The surface this nanobody covers on small ribosomal subunit protein eS24, from the TACK group, has two parts: a loop rich in basic residues, and a neighbouring helical stretch that offers hydrophobic side chains and exposed backbone.

The target sequence is: MEEAIEVVSKVSRKSIPRREYEIKVKHAGRGIPSRAELRKMLIPNLRENPDTTVIVKILGETGLQESKVIVHAYDDRGVMELFEPGHVLRKNFQIEEKEGEEGDKG

The starting nanobody is: QVQLVESGGGLVQPGGSLRLSCAASGFTIRDYDMYWVRQAPGKGPEWLSHMFAGSDETKYTDSVKGRFTISRDNAKNTLYLQMNSLKPDDTAVYYCVAIDADDYEEDYWGQGTQVTVSS

Folding the sequences together gives this model.
Amino acid sequence: MEEAIEVVSKVSRKSIPRREYEIKVKHAGRGIPSRAELRKMLIPNLRENPDTTVIVKILGETGLQESKVIVHAYDDRGVMELFEPGHVLRKNFQIEEKEGEEGDKG
Amino acid sequence: QVQLVESGGGLVQPGGSLRLSCAASGFTIRDYDMYWVRQAPGKGPEWLSHMFAGSDETKYTDSVKGRFTISRDNAKNTLYLQMNSLKPDDTAVYYCVAIDADDYEEDYWGQGTQVTVSS
Repeated sequence: MEEAIEVVSKVSRKSIPRREYEIKVKHAGRGIPSRAELRKMLIPNLRENPDTTVIVKILGETGLQESKVIVHAYDDRGVMELFEPGHVLRKNFQIEEKEGEEGDKG
Repeated sequence: QVQLVESGGGLVQPGGSLRLSCAASGFTIRDYDMYWVRQAPGKGPEWLSHMFAGSDETKYTDSVKGRFTISRDNAKNTLYLQMNSLKPDDTAVYYCVAIDADDYEEDYWGQGTQVTVSS
């Protein structure tokens, strides 16, 4: 079955220097796609930089044929790291906290 | 009535320290994302630090990391910026900004406090 991607909205914030996307992803015949799968599928389609783009939320239910995905894209990594909470950054980049030990990418 | 009032700016030598205060009224600062932003003459705003709503998580831009510390006193409804090892490039008007954690259409800015770092 084919996955279809629909950008429902794109908003460029003036106060916060980022672009916010609301995207509908049709995944009939499959469960909710993983964040890693969504990053590979969505970020190139948005023409955004994967190093400065995060999947913030994946909103769907088991058994549904589509999910809503919230994406934040930035022009600068330092800006992204300033605005995004640590758990969002870790989920997108698998960054381990310094206080443990260096993990995959730290 | 929502209000943010910055204070603590002034003239300081390079290598010196200042502590900025931002007294908030009309809302509870713990419930808002709180930021420090500075604007140097002829430049756009630079977002320096973020104190997350409802938590103790903080973030800093690289240019101030290790030198500046954001903190919040919920009992006084006041945000602080401790600025150490100040450099001439830190010269700017410093603003306190409050943004609703769930609705970025409402942001509140103070009137700013001038910081000048000069010999």

Numbering runs sequentially along each chain, not by an antibody scheme. At the outset, binder Tyr35, His50, Phe52, Glu57 and Lys59 face target Leu82 to Gly86. Binder Ile99 and Asp107, in CDR3, meet the target loop at Ile16 and Ser15, and framework Trp47 spans both patches. Every structure and binding change here is a model's prediction, not a measurement.

The first step changes binder glutamate 57 to lysine and tyrosine 104 to glutamine, and the predicted strength of binding shrinks. Glu57 lies against target Pro85 and hydrogen-bonds to the Gly86 backbone, while Tyr104 only grazes target Arg13, Arg18 and Glu20. The variant cannot be placed reliably, and either substitution could be responsible.

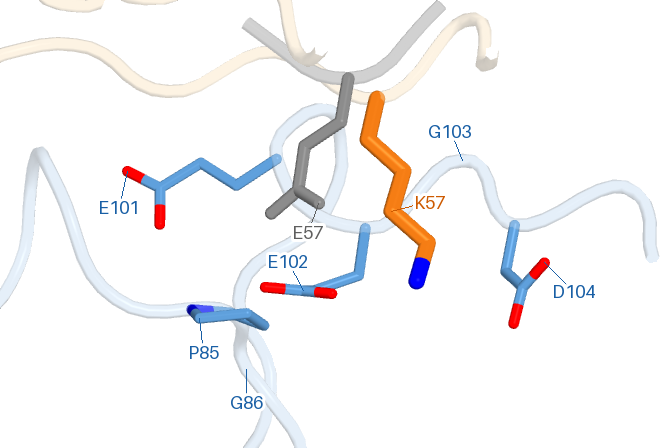
Glutamate 57 to lysine near target Pro85 and Gly86, with the old side chain gray, the new one orange and target residues blue. The close-ups each come from a single predicted structure, whose polar contacts are dashed; the discussion ignores those that don't recur across predictions.

Swap glutamate 57 to tyrosine and the nanobody ends up a weaker predicted binder than the incumbent, still the starting design. Its placement is uncertain, but a bulky ring may be a poor replacement for a carboxylate that accepts a hydrogen bond from the target backbone.

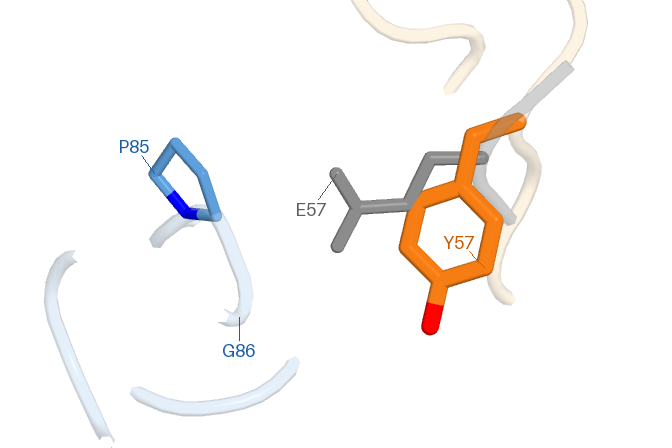
Glutamate 57 to tyrosine, beside target Pro85 and Gly86.

The prediction for phenylalanine 52 to leucine is that it greatly weakens binding. The binder's ring rests on target Phe83, Glu84 and Pro85, and with leucine no dependable complex emerges. Leucine is still hydrophobic, so I suspect this patch needs the broad, flat face of a ring.

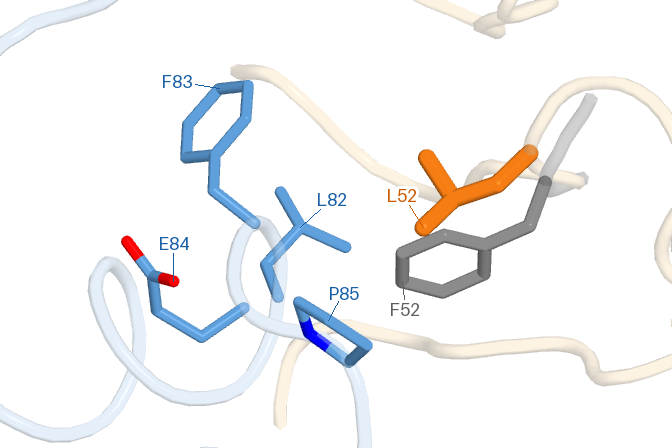
Phenylalanine 52 to leucine, overlaid on the earlier design's pose, with target Leu82 to Pro85.

In the modelled complex, changing phenylalanine 52 to glutamate and lysine 59 to asparagine makes binding far less favorable. The pair replaces the ring with a charge and shortens the side chain lying along target Leu82. Both could cost nonpolar contact, though the new geometry is too uncertain to tell.

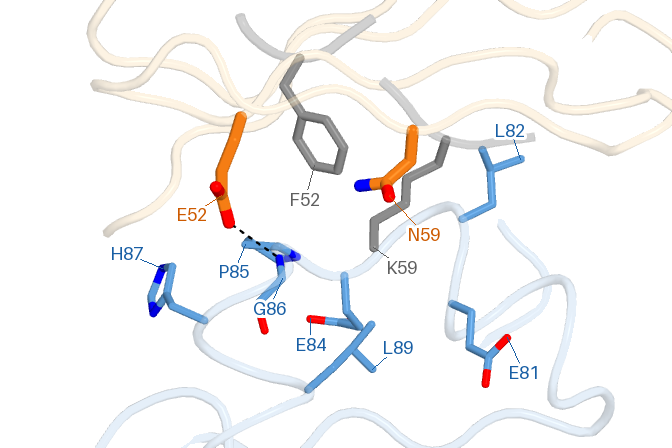
Phenylalanine 52 to glutamate and lysine 59 to asparagine, near target Glu81, Leu82, Glu84 and Pro85.

Changing tyrosine 35 to phenylalanine and tyrosine 104 to alanine yields a tighter predicted binder, which becomes the incumbent. Phe35 keeps the contact with target Phe83 without the hydroxyl. Ala104 makes a backbone hydrogen bond to target Arg13, which the tyrosine only brushed, and binder Lys59 gains one to the backbone of target Glu81. Less bulk may let CDR3 settle differently, but I cannot divide the credit.

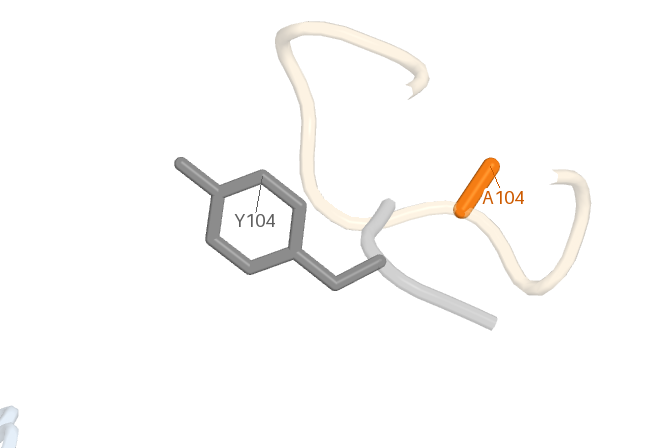
Tyrosine 104 to alanine, with the old binder laid onto the new pose and no target residue close enough to draw.

Once isoleucine 99 to glutamate is introduced, the nanobody is predicted to bind more tightly, and the substitution is carried forward. Glu99 still touches target Ile16 and adds a salt bridge to Arg18. That pairing probably outweighs the nearby like charge of target Glu20. Elsewhere, binder Trp47 picks up contact with target Ile16, while hydrogen bonds disappear between the binder's Asp103 backbone and target Arg13, and between binder Asp107 and target Ser15.

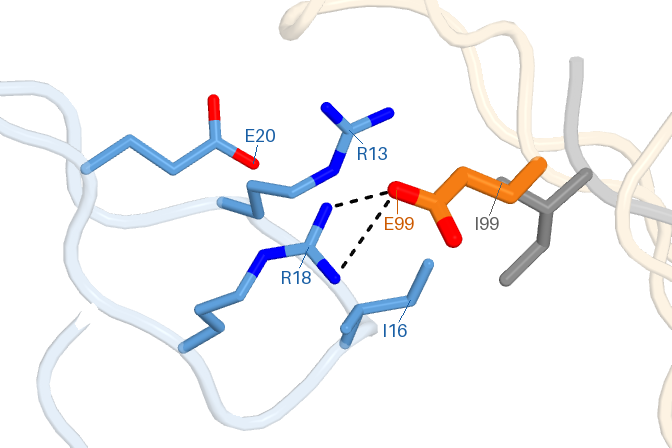
Isoleucine 99 to glutamate, among target Arg13, Ile16, Arg18 and Glu20.

For the phenylalanine 52 to glutamate variant, computed binding strength shrinks sharply. Here the substitution stands alone, and it is enough to leave the nanobody without a well-defined position. A carboxylate presumably cannot replace the ring's packing across target Phe83 to Pro85, and might also be repelled by Glu84.

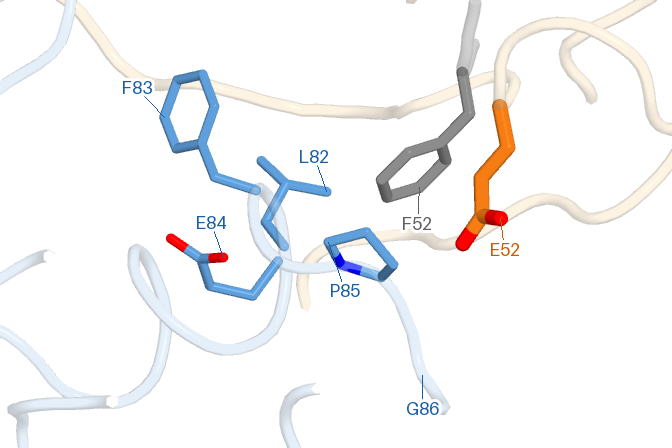
Phenylalanine 52 to glutamate, facing target Leu82 to Gly86.

Swap lysine 59 to arginine and the design ends up weaker in the prediction. Arginine retains the hydrogen bonds that lysine now makes to the backbone of target Glu81 and Glu84, along with the Leu82 contact. However, binder Glu57 comes away from target Pro85, so the larger guanidinium group may disturb its neighbour.

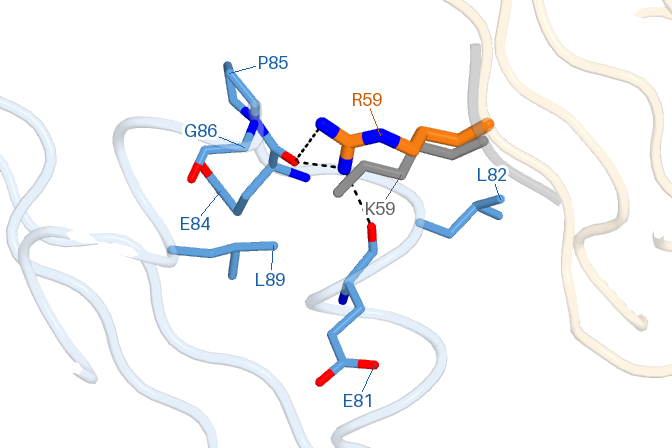
Lysine 59 to arginine, beside target Glu81, Leu82, Glu84 and Pro85.

Phenylalanine 52 to isoleucine is expected to weaken binding severely. There is no trustworthy arrangement to inspect, but a second aliphatic side chain has now failed to stand in for the ring on target Phe83 to Pro85. Shape seems to count here as well as hydrophobicity.

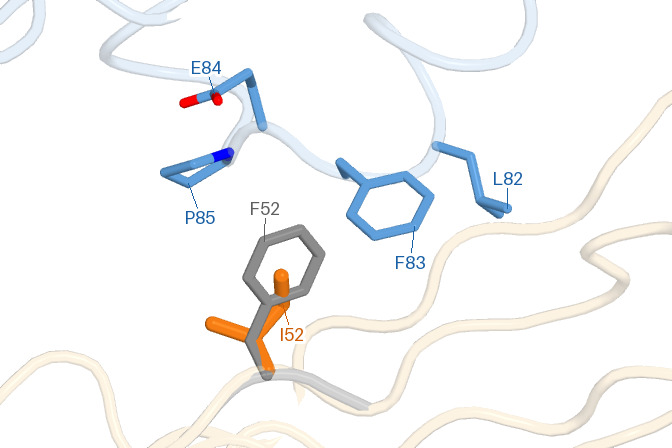
Phenylalanine 52 to isoleucine, overlaid on the earlier design's pose, with target Leu82 to Pro85.

Modelled with the target, the aspartate 107 to isoleucine variant binds far less favorably than the incumbent. At this stage Asp107 forms a salt bridge with target Arg13 and leans on Ile16. Isoleucine cannot supply the charge, which is the likely problem, although the variant's own contacts are unresolved.

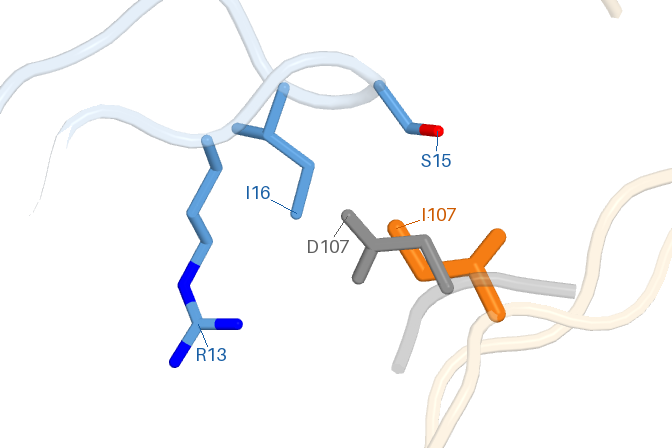
Aspartate 107 to isoleucine, near target Arg13, Ser15 and Ile16.

Alanine 104 to threonine and glutamate 106 to tryptophan, applied together, yield a much looser predicted binder. In the incumbent, Ala104 now only skims target Val11, Arg13 and Glu20, and Glu106 hardly reaches Arg13. Such light contacts do not explain so large a loss, and the variant gives no reliable structure to consult.

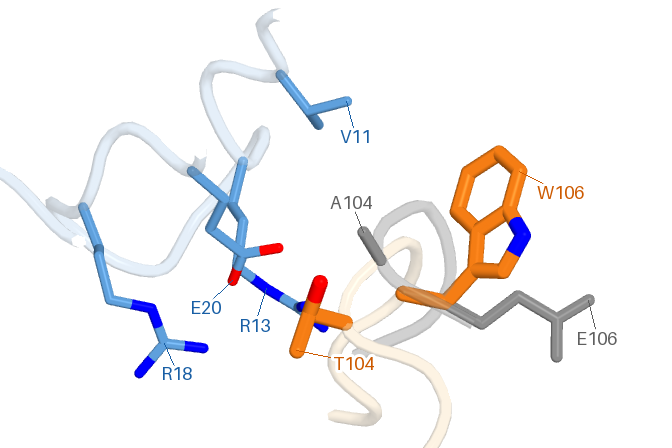
Alanine 104 to threonine and glutamate 106 to tryptophan, overlaid on the earlier design's pose, with target Val11, Arg13, Arg18 and Glu20.

Once phenylalanine 35 to histidine and lysine 59 to arginine are introduced, the nanobody becomes a weaker binder in the model. His35 still meets target Phe83, and Arg59 reproduces the lysine's contacts, so the interface offers no clear cause. Arginine was already unfavorable alone, which leaves the histidine's effect unknown.

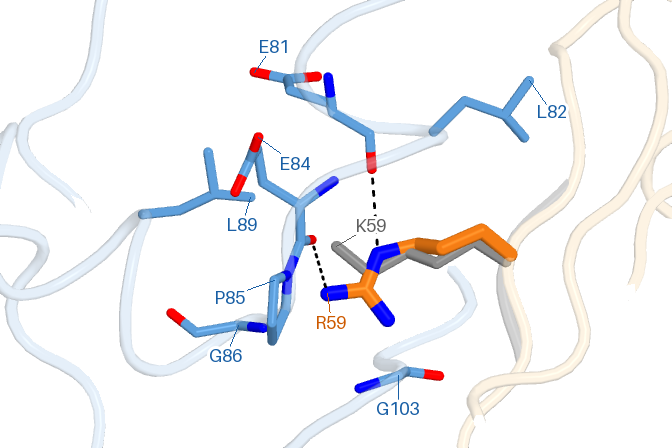
Lysine 59 to arginine in the double variant, near target Glu81, Leu82 and Glu84.

With phenylalanine 52 to leucine and glutamate 57 to serine, predicted binding strength falls steeply. Both original side chains lie on target Pro85, and Glu57 also bonds to the Gly86 backbone. The variant finds no convincing seat. Leucine alone did comparable damage in the starting design, so this step says little about serine.

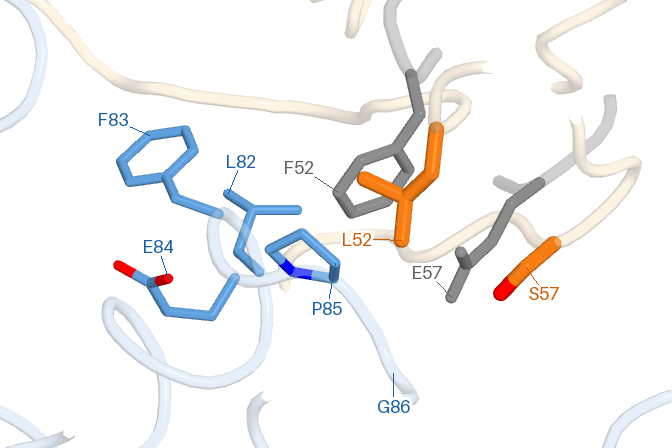
Phenylalanine 52 to leucine and glutamate 57 to serine, against target Leu82 to Gly86.

Change aspartate 100 to asparagine and alanine 104 to proline, and the nanobody ends up a stronger predicted binder and the new incumbent. Both positions previously made only glancing contact. Now Asn100 hydrogen-bonds through its backbone to target Arg13, while Pro104 sits against target Val11 and Arg13 and shares a backbone-to-backbone hydrogen bond with Lys14. Binder Glu99 also gains contact with Arg13. Proline may hold CDR3 in a suitable shape, though neither substitution is tested alone.

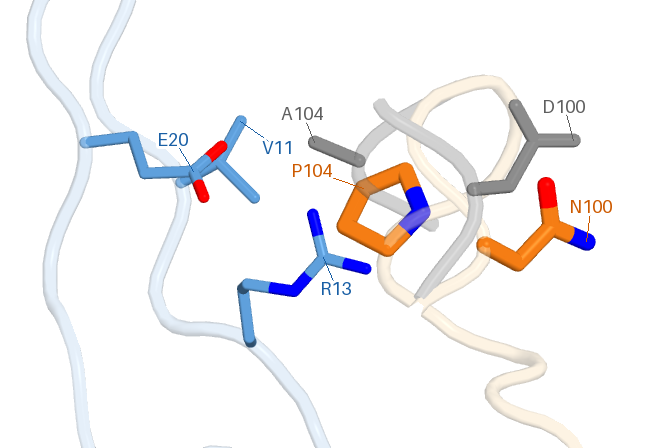
Alanine 104 to proline and aspartate 100 to asparagine, with target Val11, Arg13 and Glu20.

The expectation for proline 104 to phenylalanine is weaker binding. Phenylalanine still reaches target Arg13, but the Val11 contact and the Lys14 hydrogen bond go, as does binder Glu99's contact with Arg13. I infer that proline's compact, constrained shape is worth more here than a larger hydrophobic surface.

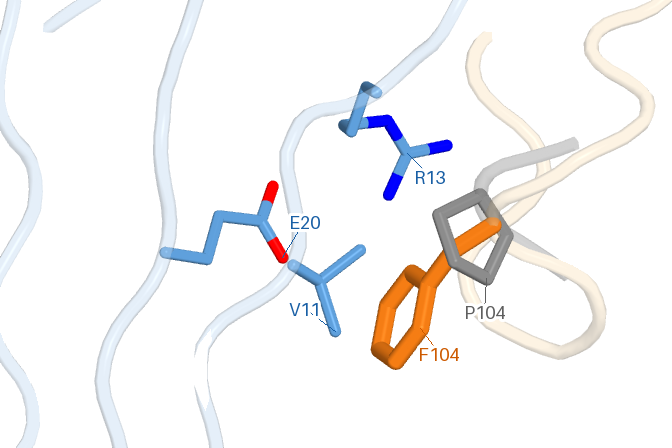
Proline 104 to phenylalanine, beside target Val11, Arg13 and Glu20.

In the computed complex, asparagine 100 to tryptophan with aspartate 107 to methionine binds far less favorably than the incumbent. Both original residues hold target Arg13, one by a backbone hydrogen bond and the other by a salt bridge. The new binding mode is unclear. Losing the charge could be sufficient, so I cannot judge the tryptophan separately.

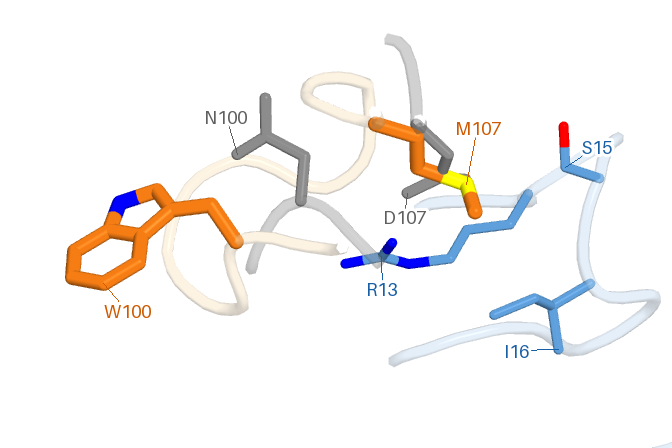
Aspartate 107 to methionine and asparagine 100 to tryptophan, near target Arg13, Ser15 and Ile16.

Lysine 59 to glutamine and aspartate 107 to glycine, applied to the incumbent, yield a far looser predicted binder. This step touches both patches, since Lys59 engages target Glu81 and Leu82, and Asp107 engages target Arg13 and Ile16. The variant has no settled placement. Glycine necessarily gives up the salt bridge, but glutamine may contribute too.

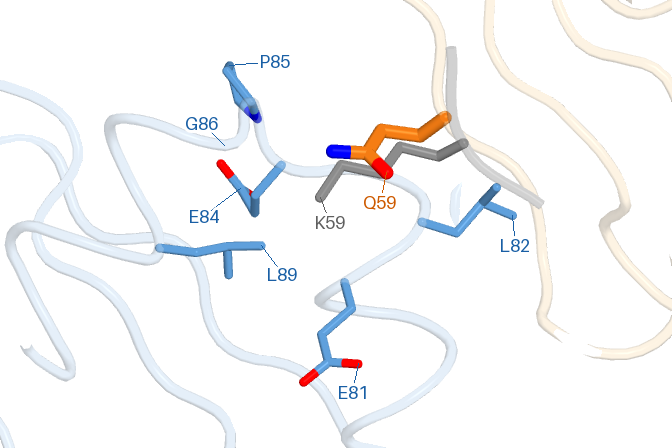
Lysine 59 to glutamine, near target Glu81, Leu82 and Glu84.

Once aspartate 107 to isoleucine is introduced into the present incumbent, predicted binding becomes much weaker. This time the contacts are readable: isoleucine keeps target Ile16 but loses the Arg13 salt bridge. Binder Glu99 and Asn100 also lose their contacts with Arg13, and Pro104 leaves target Val11, while Trp47 gains contact with target Ser15. The aspartate seems to position the arginine for other CDR3 residues.

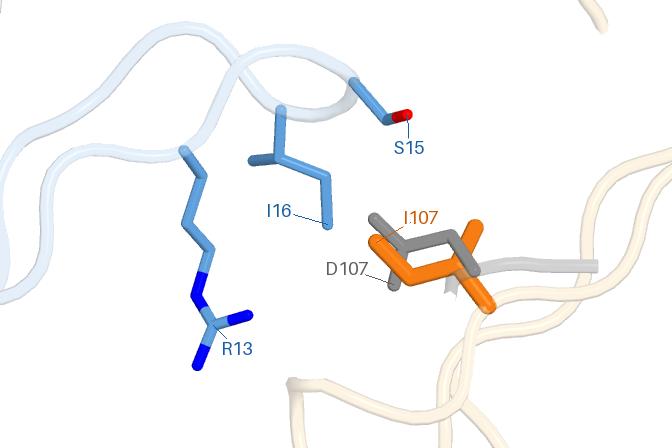
Aspartate 107 to isoleucine, with target Arg13, Ser15 and Ile16.

For the asparagine 100 to glycine variant, modelled binding strength drops a long way. The backbone hydrogen bond to target Arg13 survives, but the one between binder Pro104 and target Lys14 is lost. Glycine's flexibility may loosen CDR3, with the cost appearing a few residues along.

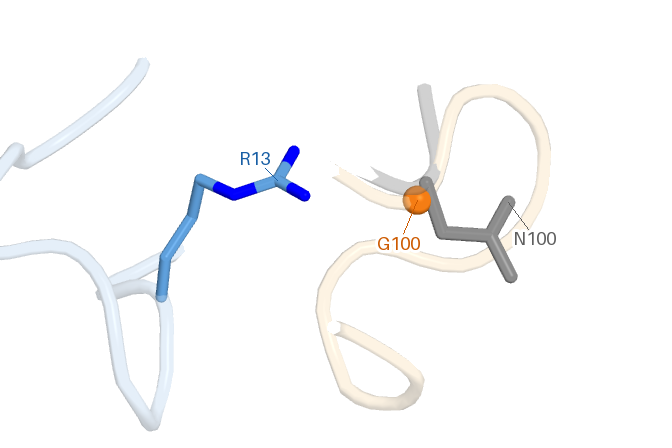
Asparagine 100 to glycine, beside target Arg13.

The best design overall is therefore the one carrying tyrosine 35 to phenylalanine, isoleucine 99 to glutamate, aspartate 100 to asparagine and tyrosine 104 to proline, the last by way of alanine. It is predicted to bind far better than the start, and its interface is modelled with confidence.

Its sequence is: QVQLVESGGGLVQPGGSLRLSCAASGFTIRDYDMFWVRQAPGKGPEWLSHMFAGSDETKYTDSVKGRFTISRDNAKNTLYLQMNSLKPDDTAVYYCVAENADDPEEDYWGQGTQVTVSS

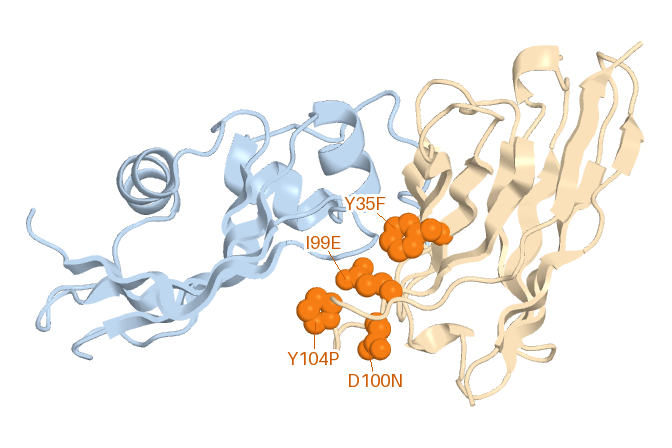
The whole final complex, with the target pale blue, the binder pale orange and the side chains that differ from the start as orange spheres.

On the helical patch, the predictions favor aromatic binder residues around target Phe83: Phe35, Trp47, His50 and Phe52, although Trp47 and His50 are never varied. Phe52 has the clearest support, since leucine, isoleucine and glutamate each cost a great deal. Alongside it, binder Glu57 and Lys59 reach the target backbone, and are preferred to tyrosine and arginine respectively.

On the basic loop, the predictions favor acidic side chains, with binder Glu99 paired to target Arg18 and binder Asp107 to target Arg13. They also favor a CDR3 whose backbone can hydrogen-bond to target Arg13 and Lys14, as it does with Asn100 and Pro104 together. What they most clearly discourage is giving up the ring at binder position 52, removing the charge at 107, or placing glycine at 100.